# Designing an antibody against an L7Ae-like protein

The target is a 50S ribosomal protein L7Ae-like protein from Bacillota, possibly just one domain of it.

Target sequence: MLSKIDPNSRFVGFKQSKRAIENGDASCAYIAEDCEPQMRQYLETLCRNHNVKIEYLPTMKQLGTECGIEVDAAVAVIRQSH

Its site combines a basic helical stretch (K15, K18, R19), a largely hydrophobic patch (F14, M39, Y42), an acidic loop (D34, E36) leading into P37 and Q38, and the neighbouring M60 and K61. Nothing here was measured experimentally: structures and binding effects alike are computational predictions.

The binder is an antibody Fv with this starting sequence: VH: EVQLQQSGPVLVKPGASVKISCKASGYTFTDEDIHWVRQSNGKSLEWIGRIYTGAGYTSYKHNFKDKASLTVDKSSSTAYMELHSLTSEDSAVYYCARSPGDYWGQGTTLTVSS VL: QAVVTQESALTTSPGETVTLTCRSSTGDADDGDLANWVQEKPDHLFTGLIAGAINRLPGVPARFSGSLIGDKAALTITGAQTEDEAIYFCALQDDAGSVFGGGTKLTVL

Backbone model:
């Protein structure tokens, strides 16, 4: 569950999550089902190409709330342990 | 063929509200988001918000959260934008567009005049 | 908020290759990853060309292509035609929504 993860062990938002996935720093991605379809497809392809597991949440509002922020978010990723 | 047909031009006084319609045809309405954009005098475009036509979830640009309300009627394949508390600064041409922006409505001219 | 900058005007000739650019005021190279390109022809006729920075939309002529160049999104018209004279807008998007550039007026002489 995203809400159970240490805030210091995750990246929130499209740009931070994209960078983490590209750099091999993400173990799992959480994607909101109601985000813009082009953004969702981009993230899904990126995760597939980098072997990052995907979990879905219904809404950007719920994803933001589970990350403890006051704004909507399309995606969050969990930091890869090294 | 995909079409987005918007309601006709509107002239209203300051303080009024208006509801603009966008009727979709040629595709499955609930499969694609509808975006709303305005073009003000001087050619600039402003993104207002979008609605996920299947579930009705909305997202708004921050400065439009109190100005615009987006809804859909699935049975008529029609998206609506209601604009509130209009001022002369809201005079513009308003467009609906299907995600990712491939098809646009013809525009609805809104004039707010005292 | 971020400002999206495009060339105000460009002039080309039929058969020439022309590239339009789109840059975020933040200077972040990642801002262009979900760039959309839209063509406006006379009487407010808007047509989508490119989505996701590189993906040509169905029905769009093959001479239109999208790319990322440094910190910019780019629209290239390879072999411009007289009917390509139009205003071209880019929009950059993130979690908060979209921001449009000011548009580039392309003249084909």
């Amino acid at each position: 569950m995203l809400s159970k993860i240490d805030p210091n062990s995750r990246f929130v938002g499209f740009k931070q999550s994209k960078r983490a996935i590209e750099n091999g720093d993400a173990s799992c991605a959480y994607i909101a089902e109601d985000c813009e379809p082009q953004m969702r497809q981009y993230l899904e392809t990126l995760c597939r190409n980098h072997n990052v597991k995907i979990e879905y949440l219904p809404t950007m509002k719920q994803l933001g709330t589970e990350c403890g922020i006051e704004v909507d978010a399309a995606v969050a990723v969990i930091r890869q342990s090294h | 063929e995909v079409q987005l047909q918007q309601s006709g031009p509107v002239l209203v006084k300051p303080g009024a509200s208006v509801k603009i319609s966008c009727k979709a045809s040629g595709y499955t309405f609930t499969d694609e988001d509808i975006h709303w954009v305005r073009q003000s005098n001087g050619k600039s475009l402003e993104w207002i918000g979008r609605i996920y036509t299947g579930a009705g979830y909305t997202s708004y640009k921050h400065n439009f959260k109190d100005k615009a309300s987006l809804t859909v009627d699935k049975s008529s394949s029609t998206a609506y934008m209601e604009l509130h508390s209009l001022t002369s600064e809201d005079s513009a041409v308003y467009y609906c567009a299907r995600s990712p922006g491939d098809y646009w409505g013809q525009g609805t001219t809104l004039t707010v005049s005292s | 908020q971020a400002v999206v900058t495009q060339e105000s005007a460009l002039t080309t000739s039929p058969g020439e290759t022309v590239t339009l650019t789109c840059r975020s005021s933040t200077g972040d190279a990642d801002d262009g990853d979900l760039a959309n390109w839209v063509q406006e022809k006379p009487d407010h006729l808007f047509t989508g060309l490119i989505a996701g920075a590189i993906n040509r939309l169905p029905g769009v002529p093959a001479r239109f292509s999208g790319s990322l160049i440094g910190d910019k999104a780019a629209l290239t018209i390879t072999g411009a035609q007289t009917e390509d004279e139009a205003i071209y807008f880019c929009a950059l998007q993130d979690d908060a929504g979209s921001v449009f550039g000011g548009g580039t007026k392309l003249t084909v002489l």

Binder residues are marked VH or VL and numbered sequentially along each chain, without an antibody numbering scheme. Unmarked residues are the target's. Each trial is compared with the template, the best design up to that point. The first template is the starting design, which has no reliably modelled position on the target.

## The VL loops and their VH neighbours

Q: Trial 1 combines VH Y57L in CDR-H2, VL D30T and VL D31I in CDR-L1, and VL D95V in CDR-L3. The old residues have no established contacts. Should this variant bind worse than the template?

A: Yes, it is predicted to bind worse and is set aside. It trades an aromatic ring and three negative charges for mostly greasy side chains. Losing acids may be unhelpful near a basic helix, but without a dependable pose this is conjecture.

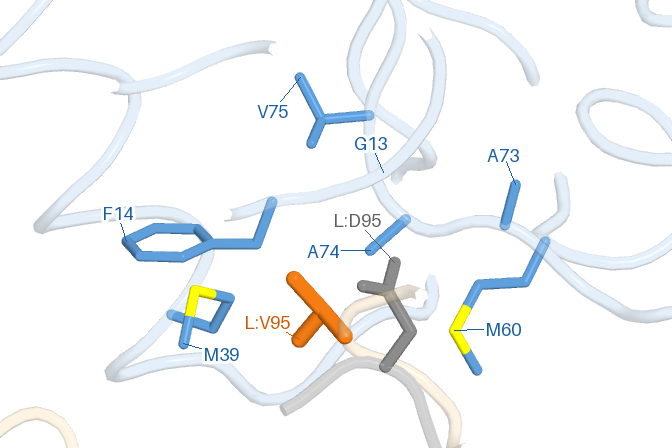
VL D95V is shown near target G13, F14, M39 and M60, with the old side chain gray, the new one orange and target residues blue. Throughout, dashed lines are the polar contacts of just the one model drawn; the discussion ignores those that don't recur across predictions.

Q: Trial 2 makes VL D28K and VL L34I, at CDR-L1 positions with no known partners. What does this do to predicted affinity?

A: It lowers it. One substitution reverses a charge, and the other moves a hydrophobic branch closer to the backbone. The binder still lacks a settled position, so contacts cannot say which matters.

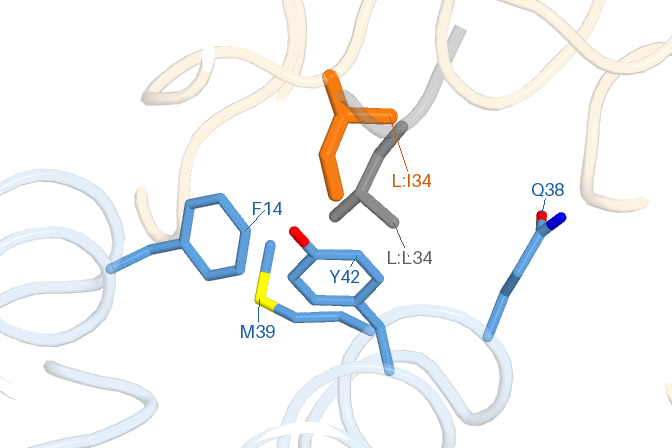
VL L34I is shown with target F14, Q38, M39 and Y42.

Q: Trial 3 brings together VH Y57M, VH S99M in CDR-H3, VL D30G and VL D95Y, again with no reliable prior contacts. Do they push affinity up or down?

A: Down, in the prediction. Two acids disappear, and glycine may loosen CDR-L1, but no convincing pose emerges to test either explanation.

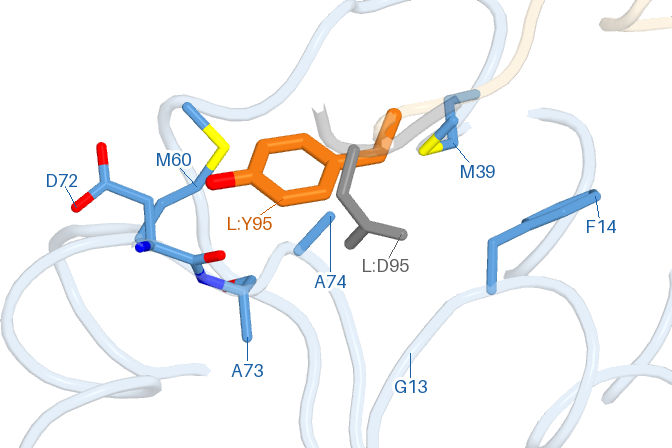
VL D95Y is shown among target residues including G13, F14, M60 and D72.

Q: Trial 4 pairs VL G52H in CDR-L2 with VL Q93S in CDR-L3. Neither old residue has an assigned partner. Would you expect weaker binding than the template's?

A: Yes, weaker binding is predicted. Histidine adds a ring where there was no side chain, while serine shortens a polar one. Crowding or lost reach is conceivable, though the placement remains too uncertain to tell.

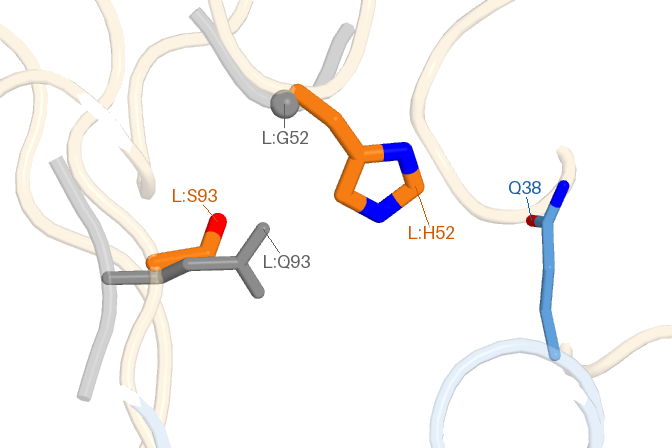
VL G52H and VL Q93S are shown near target Q38, with the old binder superimposed on the new pose.

Q: Trial 5 tries VL D31E and VL L34P, whose original contacts are likewise undefined. What happens to affinity?

A: Computed affinity falls, and the starting design remains the template. Glutamate preserves the charge at greater length, whereas proline constrains the backbone and could reshape CDR-L1. No trustworthy contacts explain the result.

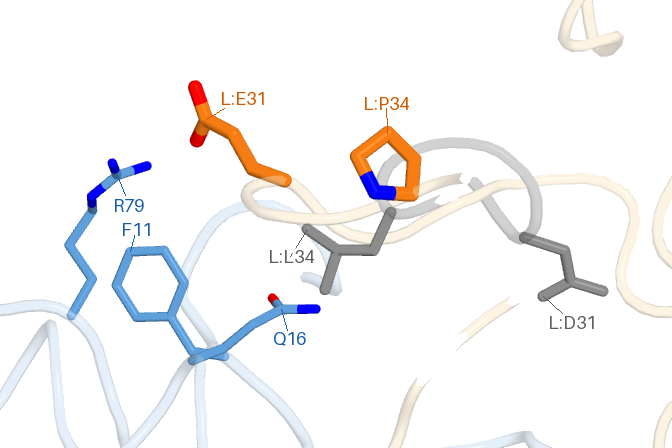
VL L34P and VL D31E are shown with target F11, Q16 and R79, with the old binder overlaid on the new pose.

## CDR-H2 and CDR-L1

Q: Trial 6 combines VH R50Y in CDR-H2 with VL D28T, VL D31N and VL L34F, all without established contacts. Which way does affinity move?

A: It is modelled to go down, and the variant is dropped. Three charged residues become neutral and two aromatic rings arrive. With the pose still unresolved, no single substitution can be blamed.

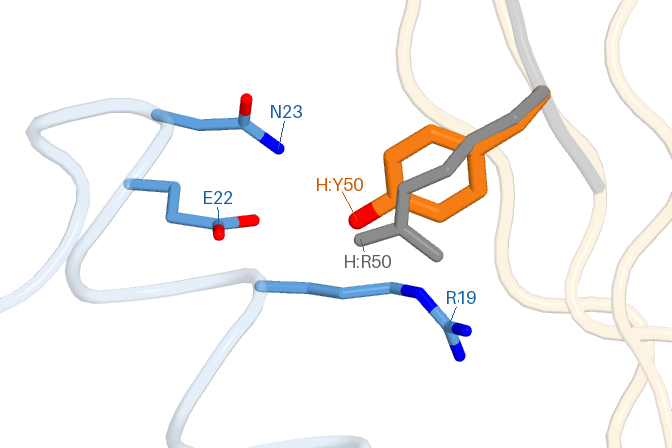
VH R50Y is shown with target R19, E22 and N23, with the old binder superimposed on the new pose.

Q: Trial 7 puts two histidines into CDR-H2, VH R50H and VH Y52H, replacing residues with no defined partners. Should the variant bind worse than the template?

A: No, it is predicted to bind better and becomes the template. A credible pose now appears. VH H50 only grazes D34 and E36, and VH H52 makes no lasting contact, so direct interactions hardly explain the gain. Perhaps the smaller side chains let the other loops settle, but their effects cannot be separated.

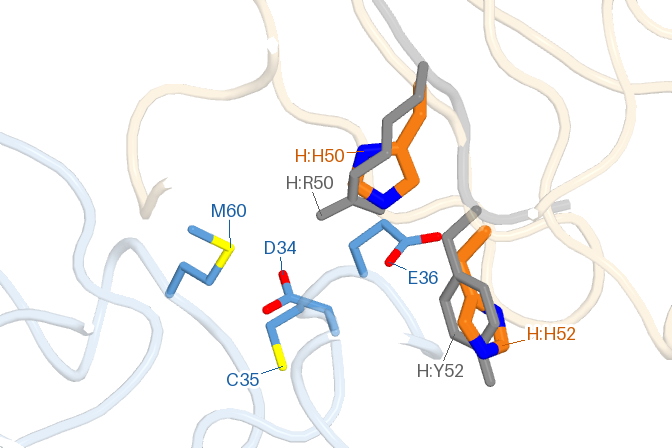
VH R50H and VH Y52H are shown beside target D34, C35, E36 and M60.

## CDR-L1 and the helices around K18 and Y42

Q: Trial 8 makes VL D33H and VL L34D. In the template, VL D33 lies against K18 and Y42 and forms a salt bridge with K18, while VL L34 nestles among F14, Q38, M39 and Y42. What does the pair do to affinity?

A: It lowers predicted affinity sharply, and the defined pose is lost. A likely cost is putting a carboxylate, which prefers water, against the hydrophobic patch. Histidine may also fit poorly beside K18.

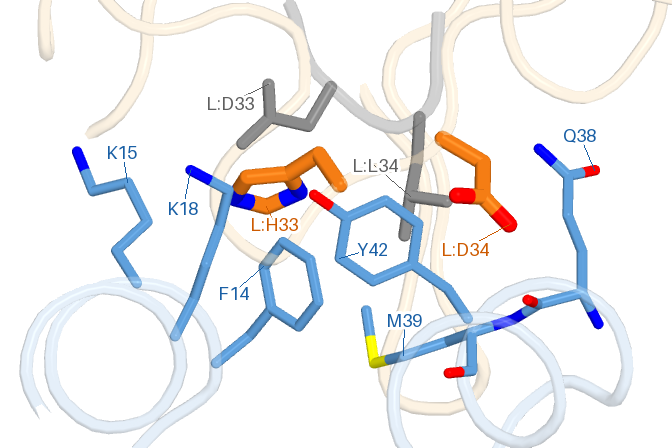
VL L34D and VL D33H are shown with target F14, K18, M39 and Y42, with the variant overlaid on the earlier design's pose.

Q: Trial 9 combines VH E32Y in CDR-H1, VL G32A, VL D33P and VL S98T in CDR-L3. Only VL D33 has steady contacts, with K18 and Y42. Does affinity go up or down?

A: Far down, by prediction, with no reliable pose left. Proline offers K18 and Y42 no polar side chain. Replacing the adjacent glycine as well could force CDR-L1 out of shape, although the other substitutions may contribute.

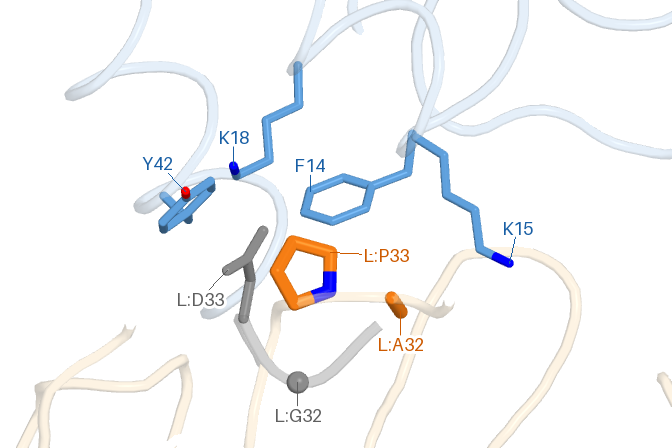
VL D33P and VL G32A are shown near target F14, K15, K18 and Y42.

Q: Trial 10 makes VL D31T and VL L34Y. The aspartate forms a salt bridge with K15, and the leucine sits against F14, Q38, M39 and Y42. Is the variant expected to bind less well?

A: Yes, much less well in the model, which can no longer place it with confidence. Threonine cannot pair charges with K15, and tyrosine may be too large or too polar for the space leucine fills. Either could account for the loss.

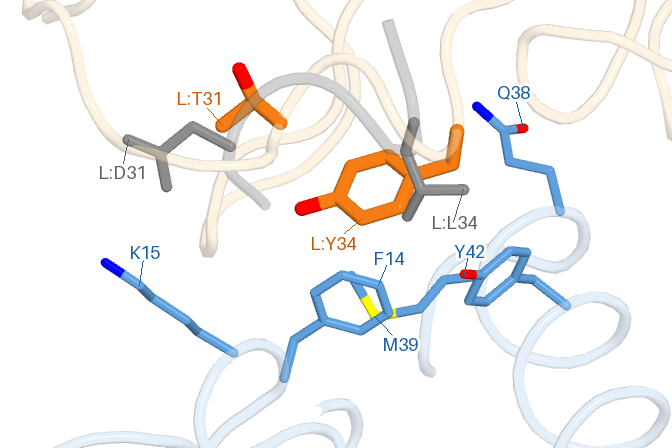
VL L34Y and VL D31T are shown with target F14, K15, Q38, M39 and Y42.

Q: Trial 11 combines VH D33E, VH Y57M, VL D28K and VL D30I. VH D33 touches P37, and VH Y57 rests on D34 and T59. VL D28 forms salt bridges with K15 and R19, and VL D30 does so with K18 and R19, while lying near the like-charged E22. What is the effect on affinity?

A: Predicted affinity drops steeply and the pose becomes uncertain, so the trial 7 design remains the template. The basic helix loses acidic partners and faces a lysine instead, which probably outweighs any relief near E22. The VH substitutions may add to the cost.

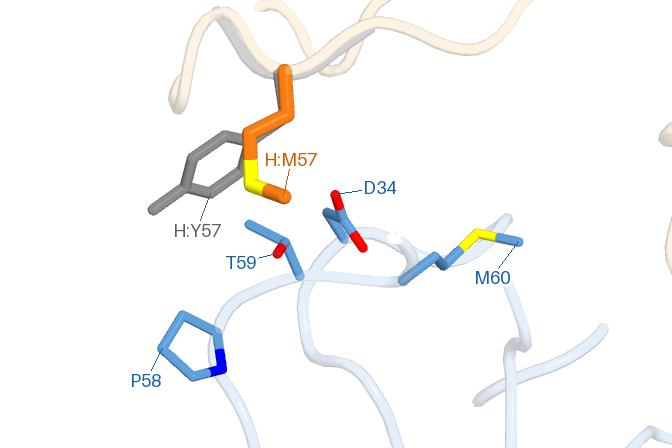
VH Y57M is shown with target D34, P58, T59 and M60, with the variant superimposed on the earlier design's pose.

## The VH loops and the surface around D34

Q: Trial 12 makes VH D33W in CDR-H1 and VL D33N. The VH aspartate touches P37, while the VL aspartate contacts Y42 and pairs with K18. Do these push affinity up or down?

A: Up, according to the prediction, and this becomes the template. VH W33 hydrogen-bonds to the backbone of D34 and lies against C35, E36 and M60. VL N33 gives up the salt bridge but stays against K18 and Y42, hydrogen-bonding to the latter.

Nearby, VH H50 gains a hydrogen bond to E36, and VH Y57 gains one to D34. Contacts are lost between VH H35 and E36, VH Y57 and T59, and VL D28 and K15. Replacing an acid near an acidic loop with a broad ring plausibly helps, though neither substitution is tested alone.

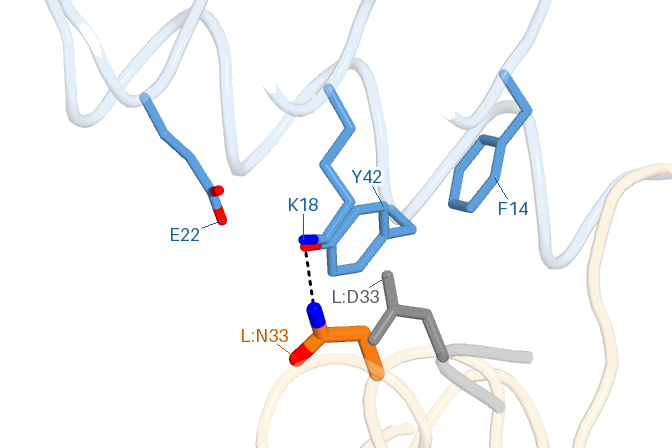
VL D33N is shown with target F14, K18, E22 and Y42.

Q: Trial 13 pairs VH Y57L with VL N36Q. VH Y57 now lies against D34, M60, K61 and D72, hydrogen-bonding to D34 and to the backbone of M60 and K61. VL N36 only brushes Q38. Should binding be worse than the template's?

A: Yes, it is predicted to be far worse, with no dependable pose, and the template stays. Leucine has neither tyrosine's flat ring nor its hydroxyl, which is the likely problem. The longer glutamine might also crowd Q38.

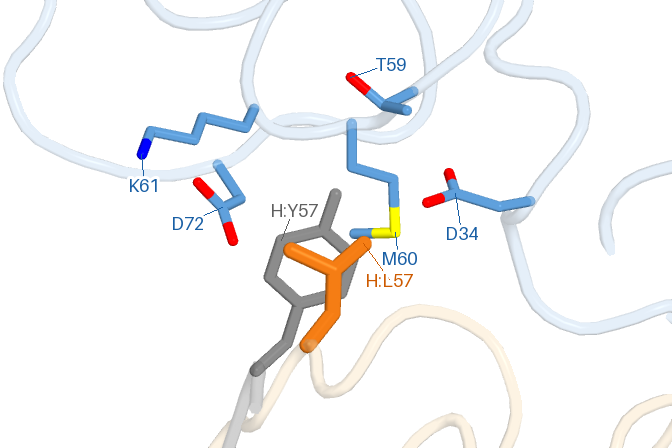
VH Y57L is shown with target D34, T59, M60, K61 and D72.

## CDR-H3, CDR-L3 and the surface around Q38

Q: Trial 14 combines VH H50R, VH P100W, VL N33D and VL Q93L. VH H50 hydrogen-bonds to E36, and VH P100 rests on Q38. VL N33 touches K18 and hydrogen-bonds to Y42, and VL Q93 hydrogen-bonds to Q38. What do the substitutions do to affinity?

A: They raise predicted affinity, and all four are carried forward. Two restore starting residues: VH R50 forms a salt bridge with E36, and VL D33 regains its bridge to K18 while touching F14 and Y42. VH W100 covers P37 and Q38, and VL L93 lies against E36 and Q38.

Q38 now hydrogen-bonds to VL N36 and the backbone of VL G52, while VH S99 loses its hydrogen bonds to E36 and Q38. VL D28 pairs with K15 again, and VL D30 no longer sits close to E22. Charge matching and broader packing probably share the credit. The return of VH R50 suggests that arginine was not inherently unsuitable in trial 7.

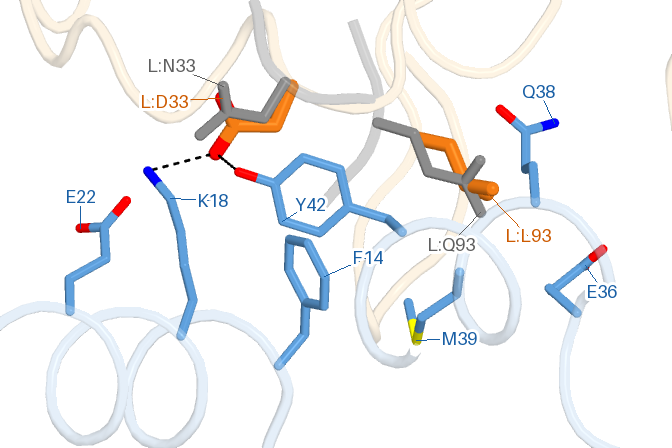
VL N33D and VL Q93L are shown among target residues including F14, K18, E36, Q38 and Y42.

Q: Trial 15 makes VL A96N and VL S98L, at CDR-L3 positions with no persistent target contact. Which way does affinity go?

A: Up, as computed, and both substitutions are kept. Neither new residue touches the target steadily, so contacts do not explain the gain. An indirect effect on loop shape is possible.

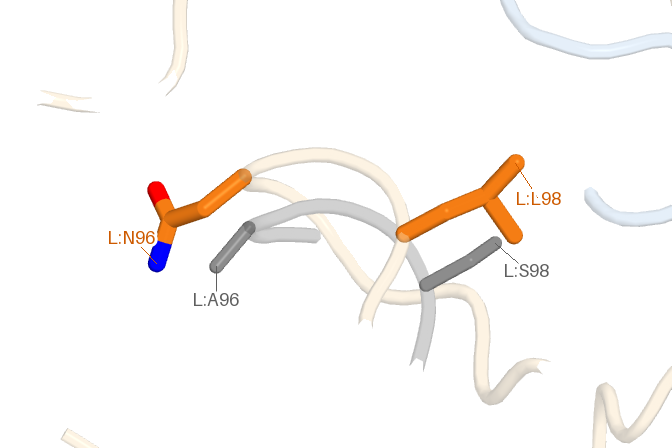
VL A96N and VL S98L are shown, with no target residue close enough to be drawn.

## The whole interface

The trial 15 design is the best overall: VH: EVQLQQSGPVLVKPGASVKISCKASGYTFTDEWIHWVRQSNGKSLEWIGRIHTGAGYTSYKHNFKDKASLTVDKSSSTAYMELHSLTSEDSAVYYCARSWGDYWGQGTTLTVSS VL: QAVVTQESALTTSPGETVTLTCRSSTGDADDGDLANWVQEKPDHLFTGLIAGAINRLPGVPARFSGSLIGDKAALTITGAQTEDEAIYFCALLDDNGLVFGGGTKLTVL

It differs from the start by VH D33W, VH Y52H, VH P100W, VL Q93L, VL A96N and VL S98L. It is predicted to bind far better than the starting design, with moderate confidence in the modelled interface.

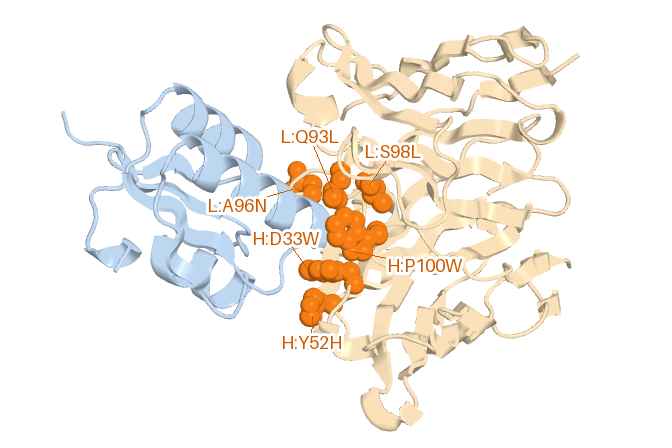
The final complex is shown with the target pale blue, the binder pale orange and side chains that differ from the start as orange spheres.

## What this target wants from a binder

The predictions favor an acidic CDR-L1, with VL D28, VL D30, VL D31 and VL D33 facing K15, K18 and R19. Asparagine is tolerated at VL position 33, at least alongside VH W33. The F14, M39 and Y42 patch appears to suit the medium-sized hydrophobic VL L34, while VL D95 hydrogen-bonds to the backbone of F14.

Around the acidic loop, the models favor a positive charge and hydrogen-bonding groups: VH R50 and VH H35 engage E36, and VH W33 bonds to the backbone of D34, with VH H52 against that residue. Aromatic rings cover the adjoining surface, VH W33 and VH Y57 at M60, and VH W100 at P37, Q38 and Q41. Q38 also receives packing from VL L93 and hydrogen bonds from VL N36 and the backbone of VL G52.

The predictions argue against stripping CDR-L1 of its acids, adding proline to that loop, replacing VL L34, or trading VH Y57 for a nonaromatic side chain. Since every trial changes several residues together, these preferences are inferred from combinations, and none is established for a single position.